# Mutating an antibody Fv against Lreu_0941

The target is the UPF0237 protein Lreu_0941 from Lactobacillaceae.

Target sequence: MKAVVSVLGEDQVGIIAKVSALLAQKQINILDVSQTIMDGNFVMMMSVMIPENLDSYQLTNEFTELGKEIGVEINLRNAKIYDAMHNL

Starting antibody, with its heavy chain (HC) and light chain (LC) each numbered sequentially: VH: EVQLVQSGAEVKKPGESLKISCKGSGYDFELYFIAWVRQMPGKGLEWMGMILPLVSITRYSPSFQGQVTISADKSITTAYLQWSSLKASDTAMYYCARQSTIETDTIDYWGQGTLVTVSS VL: DIVMTQTPLSSPVTLGQPASISCRSSQSLLASNGINYLSWLQQRPGQPPRLLIYKASNRYSGVPDRFSGSGAGTDFTLKISRVEAEDVGVYYCMQNLRYPMTFGGGTKVEIK

In silico complex, binder last:
């Protein structure tokens, strides 16, 4: 299942490593990474392939809790939403 | 056991290129940052930048941006620091170091250092 | 960039006596999660640095309990309760909250 992990928040040491570690722990393949800094705000998008055996509700909760731990907003979105918006 | 083993000392002339290495073992190499830290003779520590090998994303200190290249080859668990054209002012000890993202959230293991001497 | 200022630059100490090292940051190191991202390192003569204290007050594995860290926000302290001969070296604070990560200028601890 293709999905997008988005991260938004104040730039801080270690954000990408903590998100990447959770993805690796879940055996989620990282397909692409894009990141930028805009006025001190860290913005990152990761395209990922989620194994079929993972509960997307639980996975979303784990990313939300990680975001709270490190002080950024982390969202997991189905790639189909982004594909539909892009093709308009 | 976590180990970072650096390449040996280098004696170079100004204008020469150089690539030094740092081999990590005893941990999942691609999941931790490798940082490079400079220590000029008789001086303190300077963070140069770092790389996350899993995704090859780098961050550089503004003082070193454009001066060096940090890279990694995760298939051989090795990070690199590279100069295209050395200056005498690059004479220093260079450390690689691992940053934990789990327990300490800081640099927790250091390589033995690579002494680079640049003189005409 | 966050500037880290250490005092004193040199701390000659009689064996068995305490030593205290101060570190001040130009910006708060207290993150929104309540953690202070301040570390203390020791560099013995001729050796690479090693981690002593992380997150302001946590002693790293294998570090003797005579080393302790305290402080929050912009003011931090490393204490050595009873200095031993093996404690000779340079001590650095480091912030790892914001890029670029930055070090204090170092404090040399020596036996007088």
């Amino acid at each position: 299942m293709k999905a997008v992990v988005s991260v938004l928040g104040e730039d801080q040491v270690g954000i990408i490593a903590k998100v990447s570690a959770l993805l690796a722990q879940k055996q989620i393949n990282i397909l692409d990474v894009s990141q930028t800094i805009m006025d001190g705000n860290f913005v990152m998008m990761m395209s990922v392939m989620i194994p079929e055996n993972l509960d997307s509700y639980q996975l979303t909760n784990e990313f939300t809790e990680l975001g709270k731990e490190i002080g950024v907003e982390i969202n997991l979105r189905n790639a189909k939403i982004y594909d539909a918006m892009h093709n308009l | 056991e976590v180990q970072l083993v650096q390449s040996g000392a280098e004696v170079k002339k100004p204008g020469e290129s150089l690539k030094i290495s740092c081999k990590g073992s005893g941990y999942d190499f691609e999941l931790y940052f490798i940082a490079w830290v400079r220590q000029m003779p008789g001086k303190g520590l300077e963070w140069m930048g770092m790389i996350l090998p899993l995704v090859s994303i780098t961050r550089y200190s503004p003082s070193f941006q454009g001066q060096v290249t940090i890279s990694a080859d995760k298939s051989i668990t090795t990070a690199y620091l590279q100069w295209s054209s050395l200056k005498a002012s690059d004479t220093a000890m260079y450390y690689c170091a691992r940053q934990s993202t789990i327990e300490t959230d800081t640099i927790d293991y250091w390589g033995q250092g690579t002494l680079v001497t640049v003189s005409s | 960039d966050i500037v880290m200022t250490q005092t004193p630059l040199s701390s000659p100490v009689t064996l068995g006596q305490p030593a205290s090292i101060s570190c001040r940051s130009s910006q708060s190191l207290l993150a929104s999660n309540g953690i202070n991202y301040l570390s203390w390192l020791q560099q013995r003569p001729g050796q690479p640095p090693r981690l002593l204290i992380y997150k302001a007050s946590n002693r790293y594995s294998g570090v003797p309990d005579r080393f302790s860290g305290s402080g929050a926000g912009t003011d931090f302290t490393l204490k050595i309760s009873r200095v031993e001969a093996e404690d000779v070296g340079v001590y650095y604070c480091m912030q790892n909250l914001r890029y670029p990560m930055t070090f204090g200028g170092g404090t040399k601890v020596e036996i007088k």

All structures and effects described here are computed predictions, untested by experiment.

## 1. HC T106→S

Problem: Tell me what HC T106→S does to predicted affinity for the target.

Solution: It leaves predicted affinity about the same, so the starting design remains the baseline, the best design so far. Neither threonine nor serine at this CDR-H3 position makes lasting contact with the target, which probably explains why losing a methyl group matters little. Nearby, HC T101 gains packing against target K18, with no evident benefit.

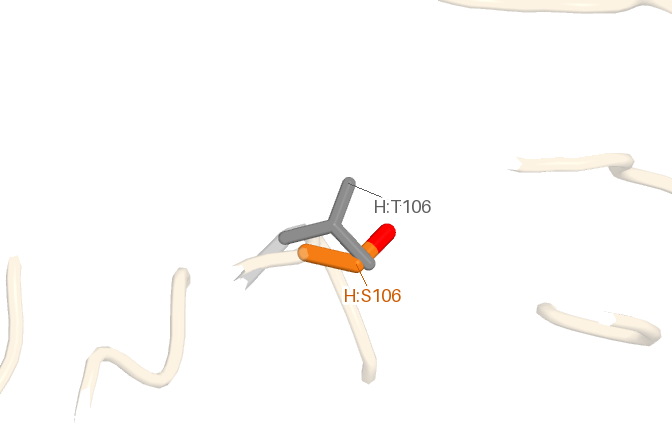
HC T106→S has no target residue near enough to draw; close-ups show the old side chain in gray, the new one in orange and any target residues in blue. Here and below, any dashes link polar atoms that lie close in one sampled model; the text counts only contacts that most of the models share.

## 2. HC L52→W + HC T101→Q

Problem: Good or bad for predicted binding: HC L52→W + HC T101→Q?

Solution: Very bad, by prediction, and neither mutation is kept. In the baseline, HC L52 of CDR-H2 rests against target helix residues I16 and A17. HC T101 of CDR-H3 also meets A17, and its backbone hydrogen-bonds to target K18. The mutant cannot be placed reliably on the target. Two larger side chains may crowd this helix, but their effects cannot be separated here.

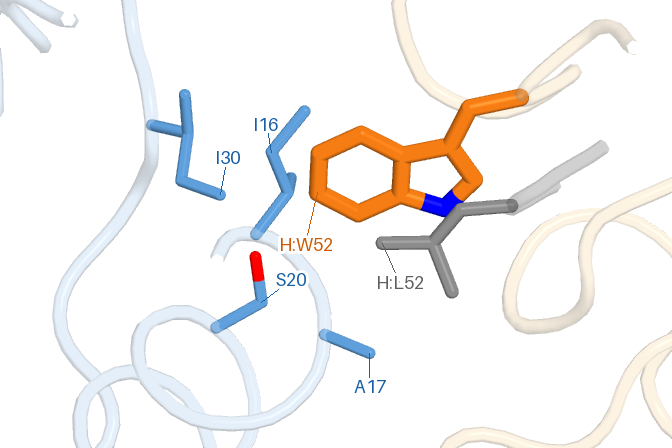
HC L52→W beside target I16, A17, S20 and I30.

## 3. LC N96→D + LC L97→T

Problem: For the LC N96→D + LC L97→T mutant, indicate the direction of any change in modelled binding.

Solution: Sharply downward: modelled binding deteriorates, and the baseline stands. In CDR-L3, LC N96 only grazes target V13, while LC L97 lies against target Q12 and forms a backbone-to-backbone hydrogen bond with V13. The mutant has no dependable bound structure. The added negative charge, the shorter branched side chain at 97, or both could be responsible.

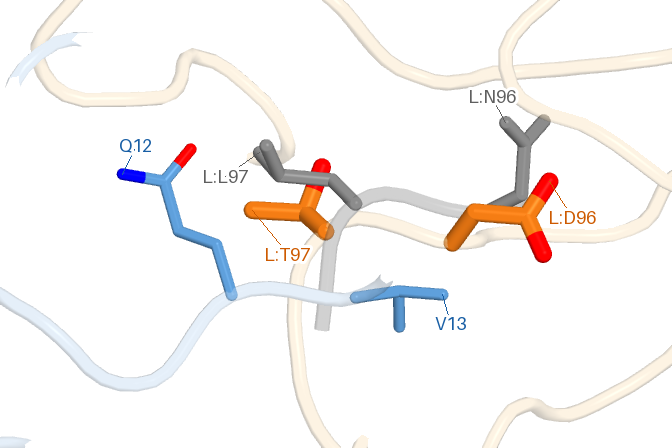
LC N96→D + LC L97→T with target Q12 and V13.

## 4. LC R98→N

Problem: Summarise the expected binding consequence of LC R98→N.

Solution: Greatly reduced binding is expected, so arginine stays. This CDR-L3 residue lies along target E10, forms a salt bridge with it and hydrogen-bonds to the backbone of target D11. Asparagine is short and neutral, so it probably cannot engage this acidic loop in the same way. Where the mutant would sit is uncertain.

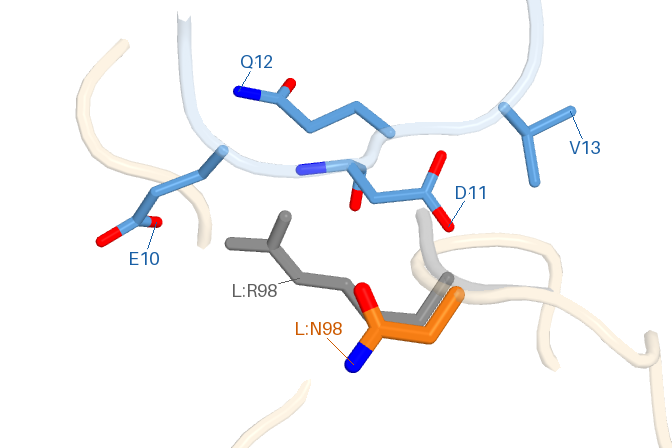
LC R98→N beside target E10, D11, Q12 and V13.

## 5. LC N96→D

Problem: Tell me what LC N96→D alone does to computed affinity.

Solution: It leaves computed affinity essentially unchanged and is not carried forward. Aspartate, similar in shape to asparagine, brushes target V13 just as lightly, although LC Y99 stops packing against target Q12. Since this baseline tolerates the charge, the loss in mutant 3 likely comes from LC L97→T or from the combination.

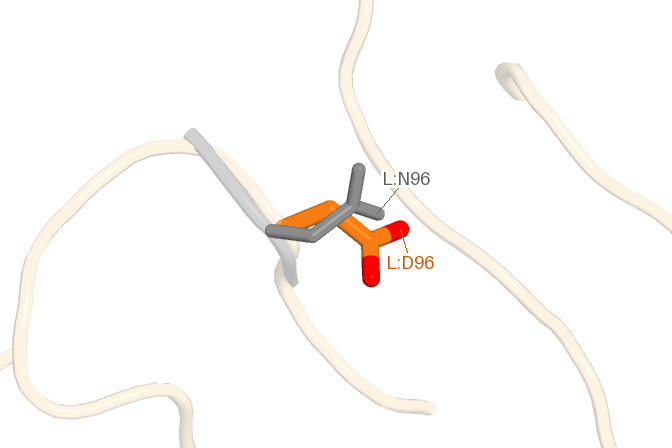
LC N96→D, with no target residue close enough to show.

## 6. HC D105→E + LC R98→Q

Problem: Good or bad for modelled binding: HC D105→E + LC R98→Q?

Solution: Very bad for modelled binding, and both are discarded. The original residues each form a salt bridge, HC D105 of CDR-H3 with target K18 and LC R98 with target E10. Glutamate keeps the negative charge on a longer side chain, while glutamine removes the positive one. No trustworthy complex emerges. Given mutant 4, losing arginine could be enough, and the effect of HC D105→E alone is unknown.

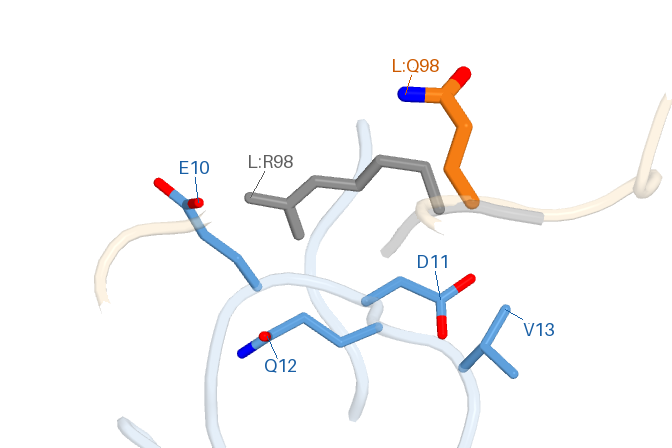
LC R98→Q with target E10, D11, Q12 and V13.

## 7. LC Y99→I

Problem: For the LC Y99→I mutant, indicate the direction of any predicted change in binding.

Solution: Steeply downward: predicted binding deteriorates, so tyrosine remains. From CDR-L3, LC Y99 packs against target Q12 and V13 and hydrogen-bonds to the backbone of target G14. Isoleucine has neither a flat ring nor a hydroxyl, and the mutant finds no well-defined position. Hydrophobic bulk alone seems insufficient here.

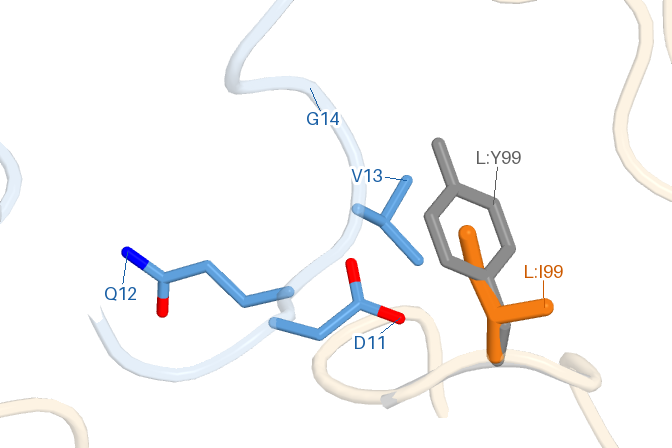
LC Y99→I beside target D11, Q12, V13 and G14.

## 8. LC R98→T

Problem: Summarise the computed binding consequence of LC R98→T.

Solution: Computed binding is much reduced, and the baseline is retained. Threonine can form hydrogen bonds, but lacks the charge and reach that arginine brings to target E10 and D11. The bound arrangement is again unresolved. Together with the asparagine and glutamine mutants, this suggests that neutral polar groups cannot stand in for arginine.

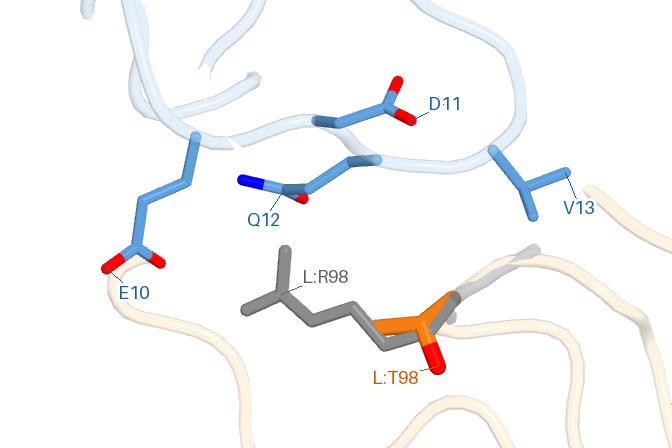
LC R98→T near target E10, D11, Q12 and V13.

## 9. LC L97→N

Problem: Tell me what LC L97→N does to expected affinity.

Solution: It lowers expected affinity greatly, so leucine is kept. Asparagine could in principle preserve the backbone hydrogen bond with target V13, yet the mutant has no reliable placement. Leucine's nonpolar packing against target Q12 may help hold the two backbones together, which would also fit the threonine result in mutant 3.

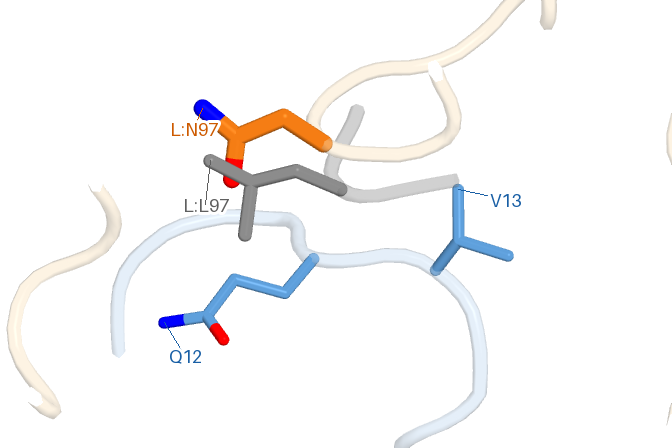
LC L97→N with target Q12 and V13.

## 10. HC L54→F

Problem: Good or bad for predicted binding: HC L54→F?

Solution: Bad, by prediction, and the mutation is dropped. HC L54 in CDR-H2 makes a hydrophobic contact with I30 on a target strand. Phenylalanine is also hydrophobic, so its larger, rigid ring may be the difficulty. The mutant's geometry is too uncertain to confirm this.

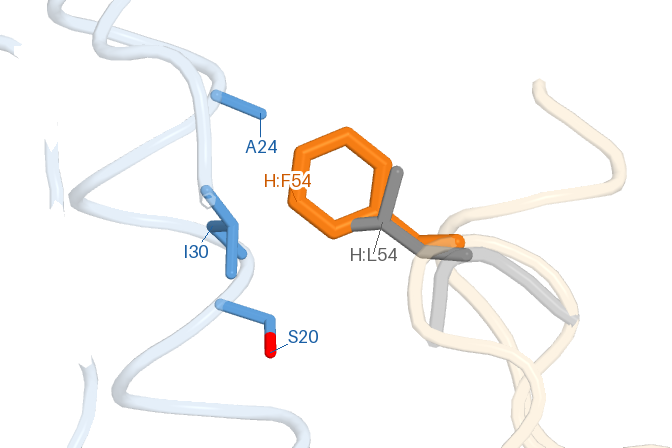
HC L54→F among target S20, A24 and I30.

## 11. HC T101→V

Problem: For the HC T101→V mutant, indicate the direction of any change in computed binding.

Solution: Downward: computed binding deteriorates, and threonine stays. Valine has nearly the same shape, with a methyl in place of the hydroxyl. It could seemingly keep both the packing against target A17 and the hydrogen bond from its backbone to target K18, but no clear binding mode appears. The contacts do not explain the loss, though the hydroxyl may support the loop's shape or hydration.

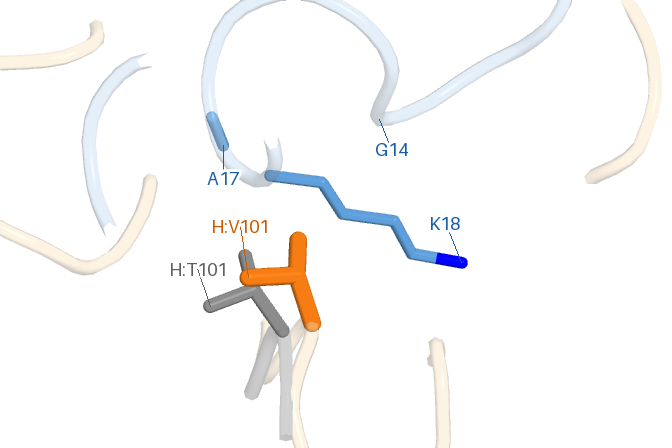
HC T101→V beside target G14, A17 and K18.

## 12. HC R59→N

Problem: Summarise the modelled binding consequence of HC R59→N.

Solution: Modelled binding is reduced, and the baseline holds. HC R59 in CDR-H2 forms a salt bridge with target D11, whereas asparagine makes no persistent contact. HC F33 also loses its packing against target I16, as does LC Y99 against target Q12. The charge pair plausibly helps seat the surrounding interface.

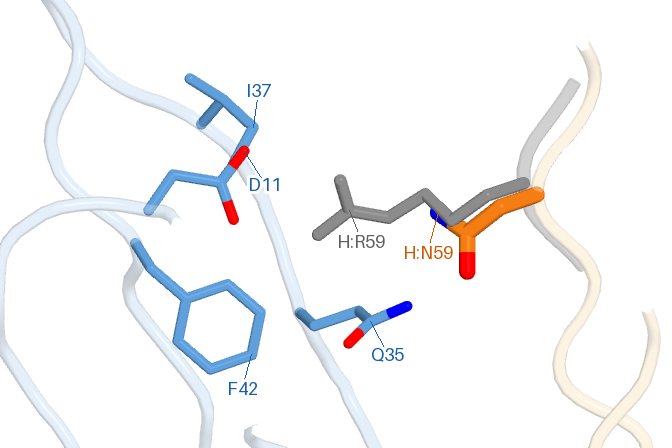
HC R59→N with target D11, Q35, I37 and F42.

## 13. HC I57→H + LC M101→L

Problem: Tell me what HC I57→H + LC M101→L does to predicted affinity.

Solution: It raises predicted affinity, and this mutant becomes the baseline. In CDR-H2, histidine preserves isoleucine's packing against target I16, and its polar ring adds a hydrogen bond to target Q35. In CDR-L3, leucine meets target V13 as methionine does, with a less flexible side chain. The new hydrogen bond is a plausible cause, but neither mutation is tested alone.

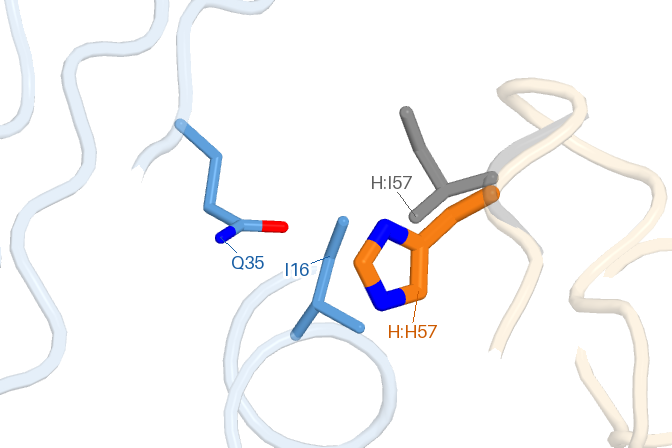
HC I57→H beside target I16 and Q35.

## 14. HC R59→H

Problem: Good or bad for computed binding: HC R59→H?

Solution: Bad for computed binding, so arginine is retained. In the new baseline it pairs with target D11 and also lies against target I37. Histidine merely skims target Q35, and HC V55 loses its packing against target V33. Shorter and mostly uncharged at neutral pH, histidine probably shares asparagine's inability to supply the salt bridge.

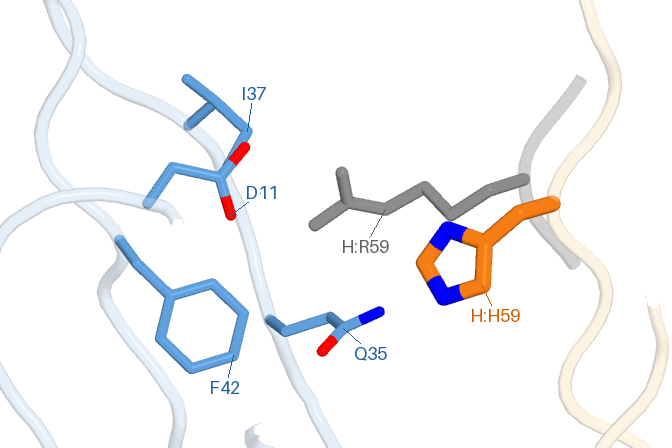
HC R59→H near target D11, Q35, I37 and F42.

## 15. HC L52→W

Problem: For the HC L52→W mutant, indicate the direction of any expected change in binding.

Solution: Strongly downward: expected binding deteriorates, and leucine stays. Leucine fits against target I16 and A17, whereas the tryptophan mutant yields no credible complex. There is probably too little room for an indole ring beside the helix. This mutation could therefore account for mutant 2, although the baseline differs and HC T101→Q may also do harm.

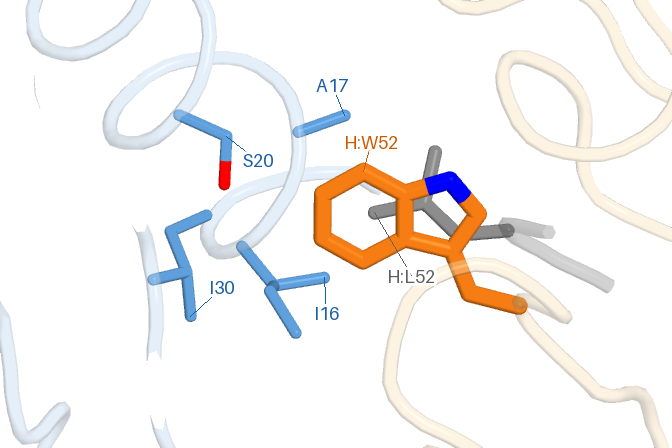
HC L52→W with target I16, A17, S20 and I30.

## 16. HC S100→G

Problem: Summarise the predicted binding consequence of HC S100→G.

Solution: Enhanced binding is predicted, and the mutation joins the baseline. Neither residue at this CDR-H3 position consistently touches the target, and elsewhere HC V55 loses its packing against target I16, so contacts do not explain the gain. Glycine allows backbone angles that are difficult for serine and might let the loop settle more comfortably.

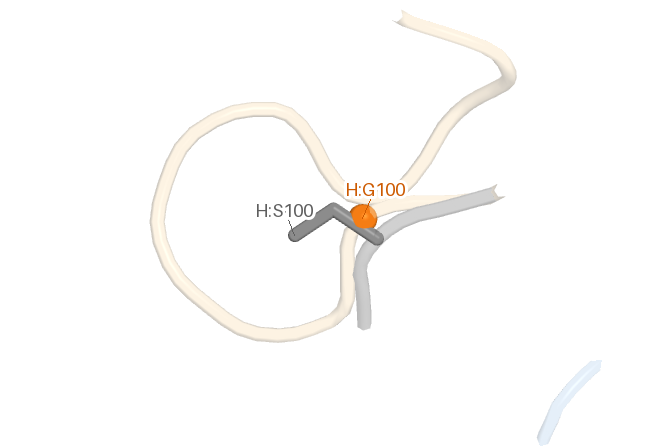
HC S100→G, with no target residue near enough to appear.

## 17. LC N96→D

Problem: Tell me what LC N96→D does to modelled affinity on the current baseline.

Solution: It lowers modelled affinity greatly and is rejected. As in mutant 5, both side chains only graze target V13, and LC Y99 loses its packing against target Q12. These contacts cannot explain why a once neutral mutation is now costly. The baseline has since acquired HC I57→H + LC M101→L + HC S100→G, which may leave the loops less tolerant of a charge here.

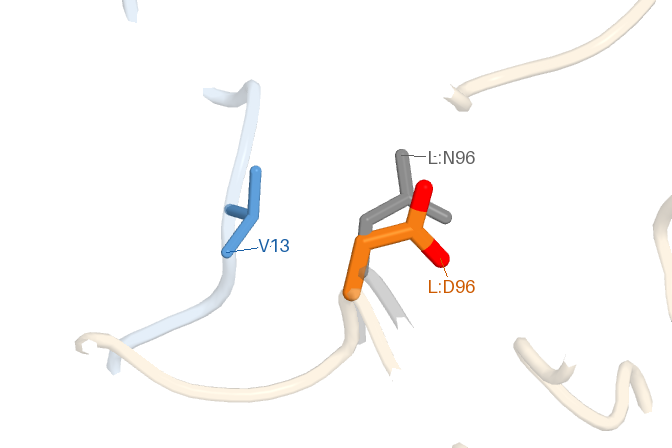
LC N96→D beside target V13.

## 18. HC F33→E

Problem: Good or bad for predicted binding: HC F33→E?

Solution: Good, by prediction, and the mutation is carried forward. In CDR-H1, phenylalanine packs against target I16 and A17, while glutamate makes only glancing contact with target V13, G14 and A17. Packing is also lost between HC V55 and target I30, and between HC H57 and target Q35. The contacts thus offer no explanation. One conjecture is that a negative charge suits the start of the target helix, where backbone amides carry partial positive charge.

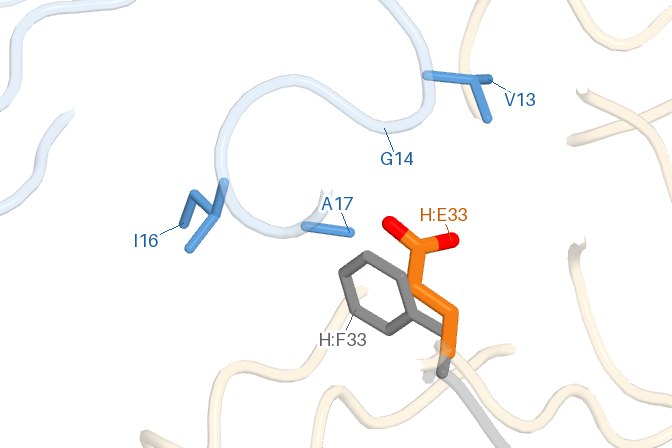
HC F33→E with target V13, G14, I16 and A17.

## The resulting design

The best design is mutant 18, which carries HC F33→E + HC I57→H + HC S100→G + LC M101→L. It is predicted to bind far better than the starting antibody, and its interface is modelled with confidence.

Final sequence: VH: EVQLVQSGAEVKKPGESLKISCKGSGYDFELYEIAWVRQMPGKGLEWMGMILPLVSHTRYSPSFQGQVTISADKSITTAYLQWSSLKASDTAMYYCARQGTIETDTIDYWGQGTLVTVSS VL: DIVMTQTPLSSPVTLGQPASISCRSSQSLLASNGINYLSWLQQRPGQPPRLLIYKASNRYSGVPDRFSGSGAGTDFTLKISRVEAEDVGVYYCMQNLRYPLTFGGGTKVEIK

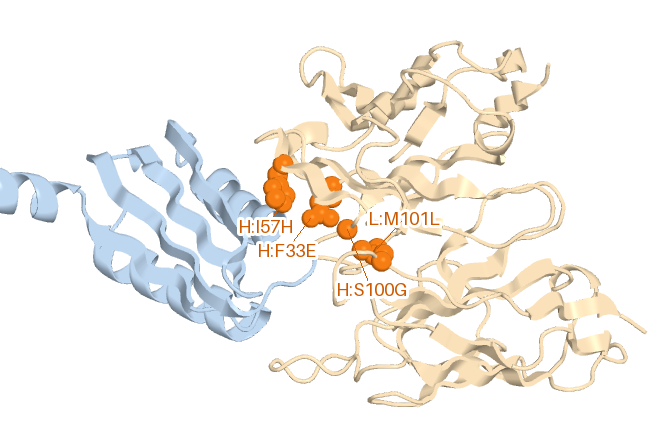
The whole final complex, with the target in pale blue, the antibody in pale orange and side chains that differ from the start as orange spheres.

## What this target wants from a binder

Along the target loop from E10 to G14, the predictions favor long, positive side chains opposite the acids: LC R98 for E10 and HC R59 for D11. They also favor leucine at LC 97, against target Q12 and backbone-bonded to V13, and tyrosine at LC 99, covering V13 and hydrogen-bonding to the G14 backbone. LC L101 adds nonpolar contact with V13.

Around the target helix and neighbouring strand, the favored design uses medium-sized aliphatic residues: HC L52 against I16 and A17, HC L54 against I30 and HC L31 against A24. Small, polar HC T101 meets target A17 and K18, and acidic HC D105 pairs with K18. HC H57 rests on target I16, although its hydrogen bond to Q35 does not persist in the final model. LC N33 hydrogen-bonds to the backbone of target E69. Glycine at HC 100 and glutamate at HC 33 are favored for reasons the contacts leave open.

The predictions argue against replacing either arginine with a shorter neutral residue, putting bulky aromatics at HC 52 or 54, making LC 97 polar, or exchanging LC Y99 or HC T101 for an aliphatic residue. They also disfavor aspartate at LC 96 in the later baseline, so a mutation tolerated in one design needs checking again in the next.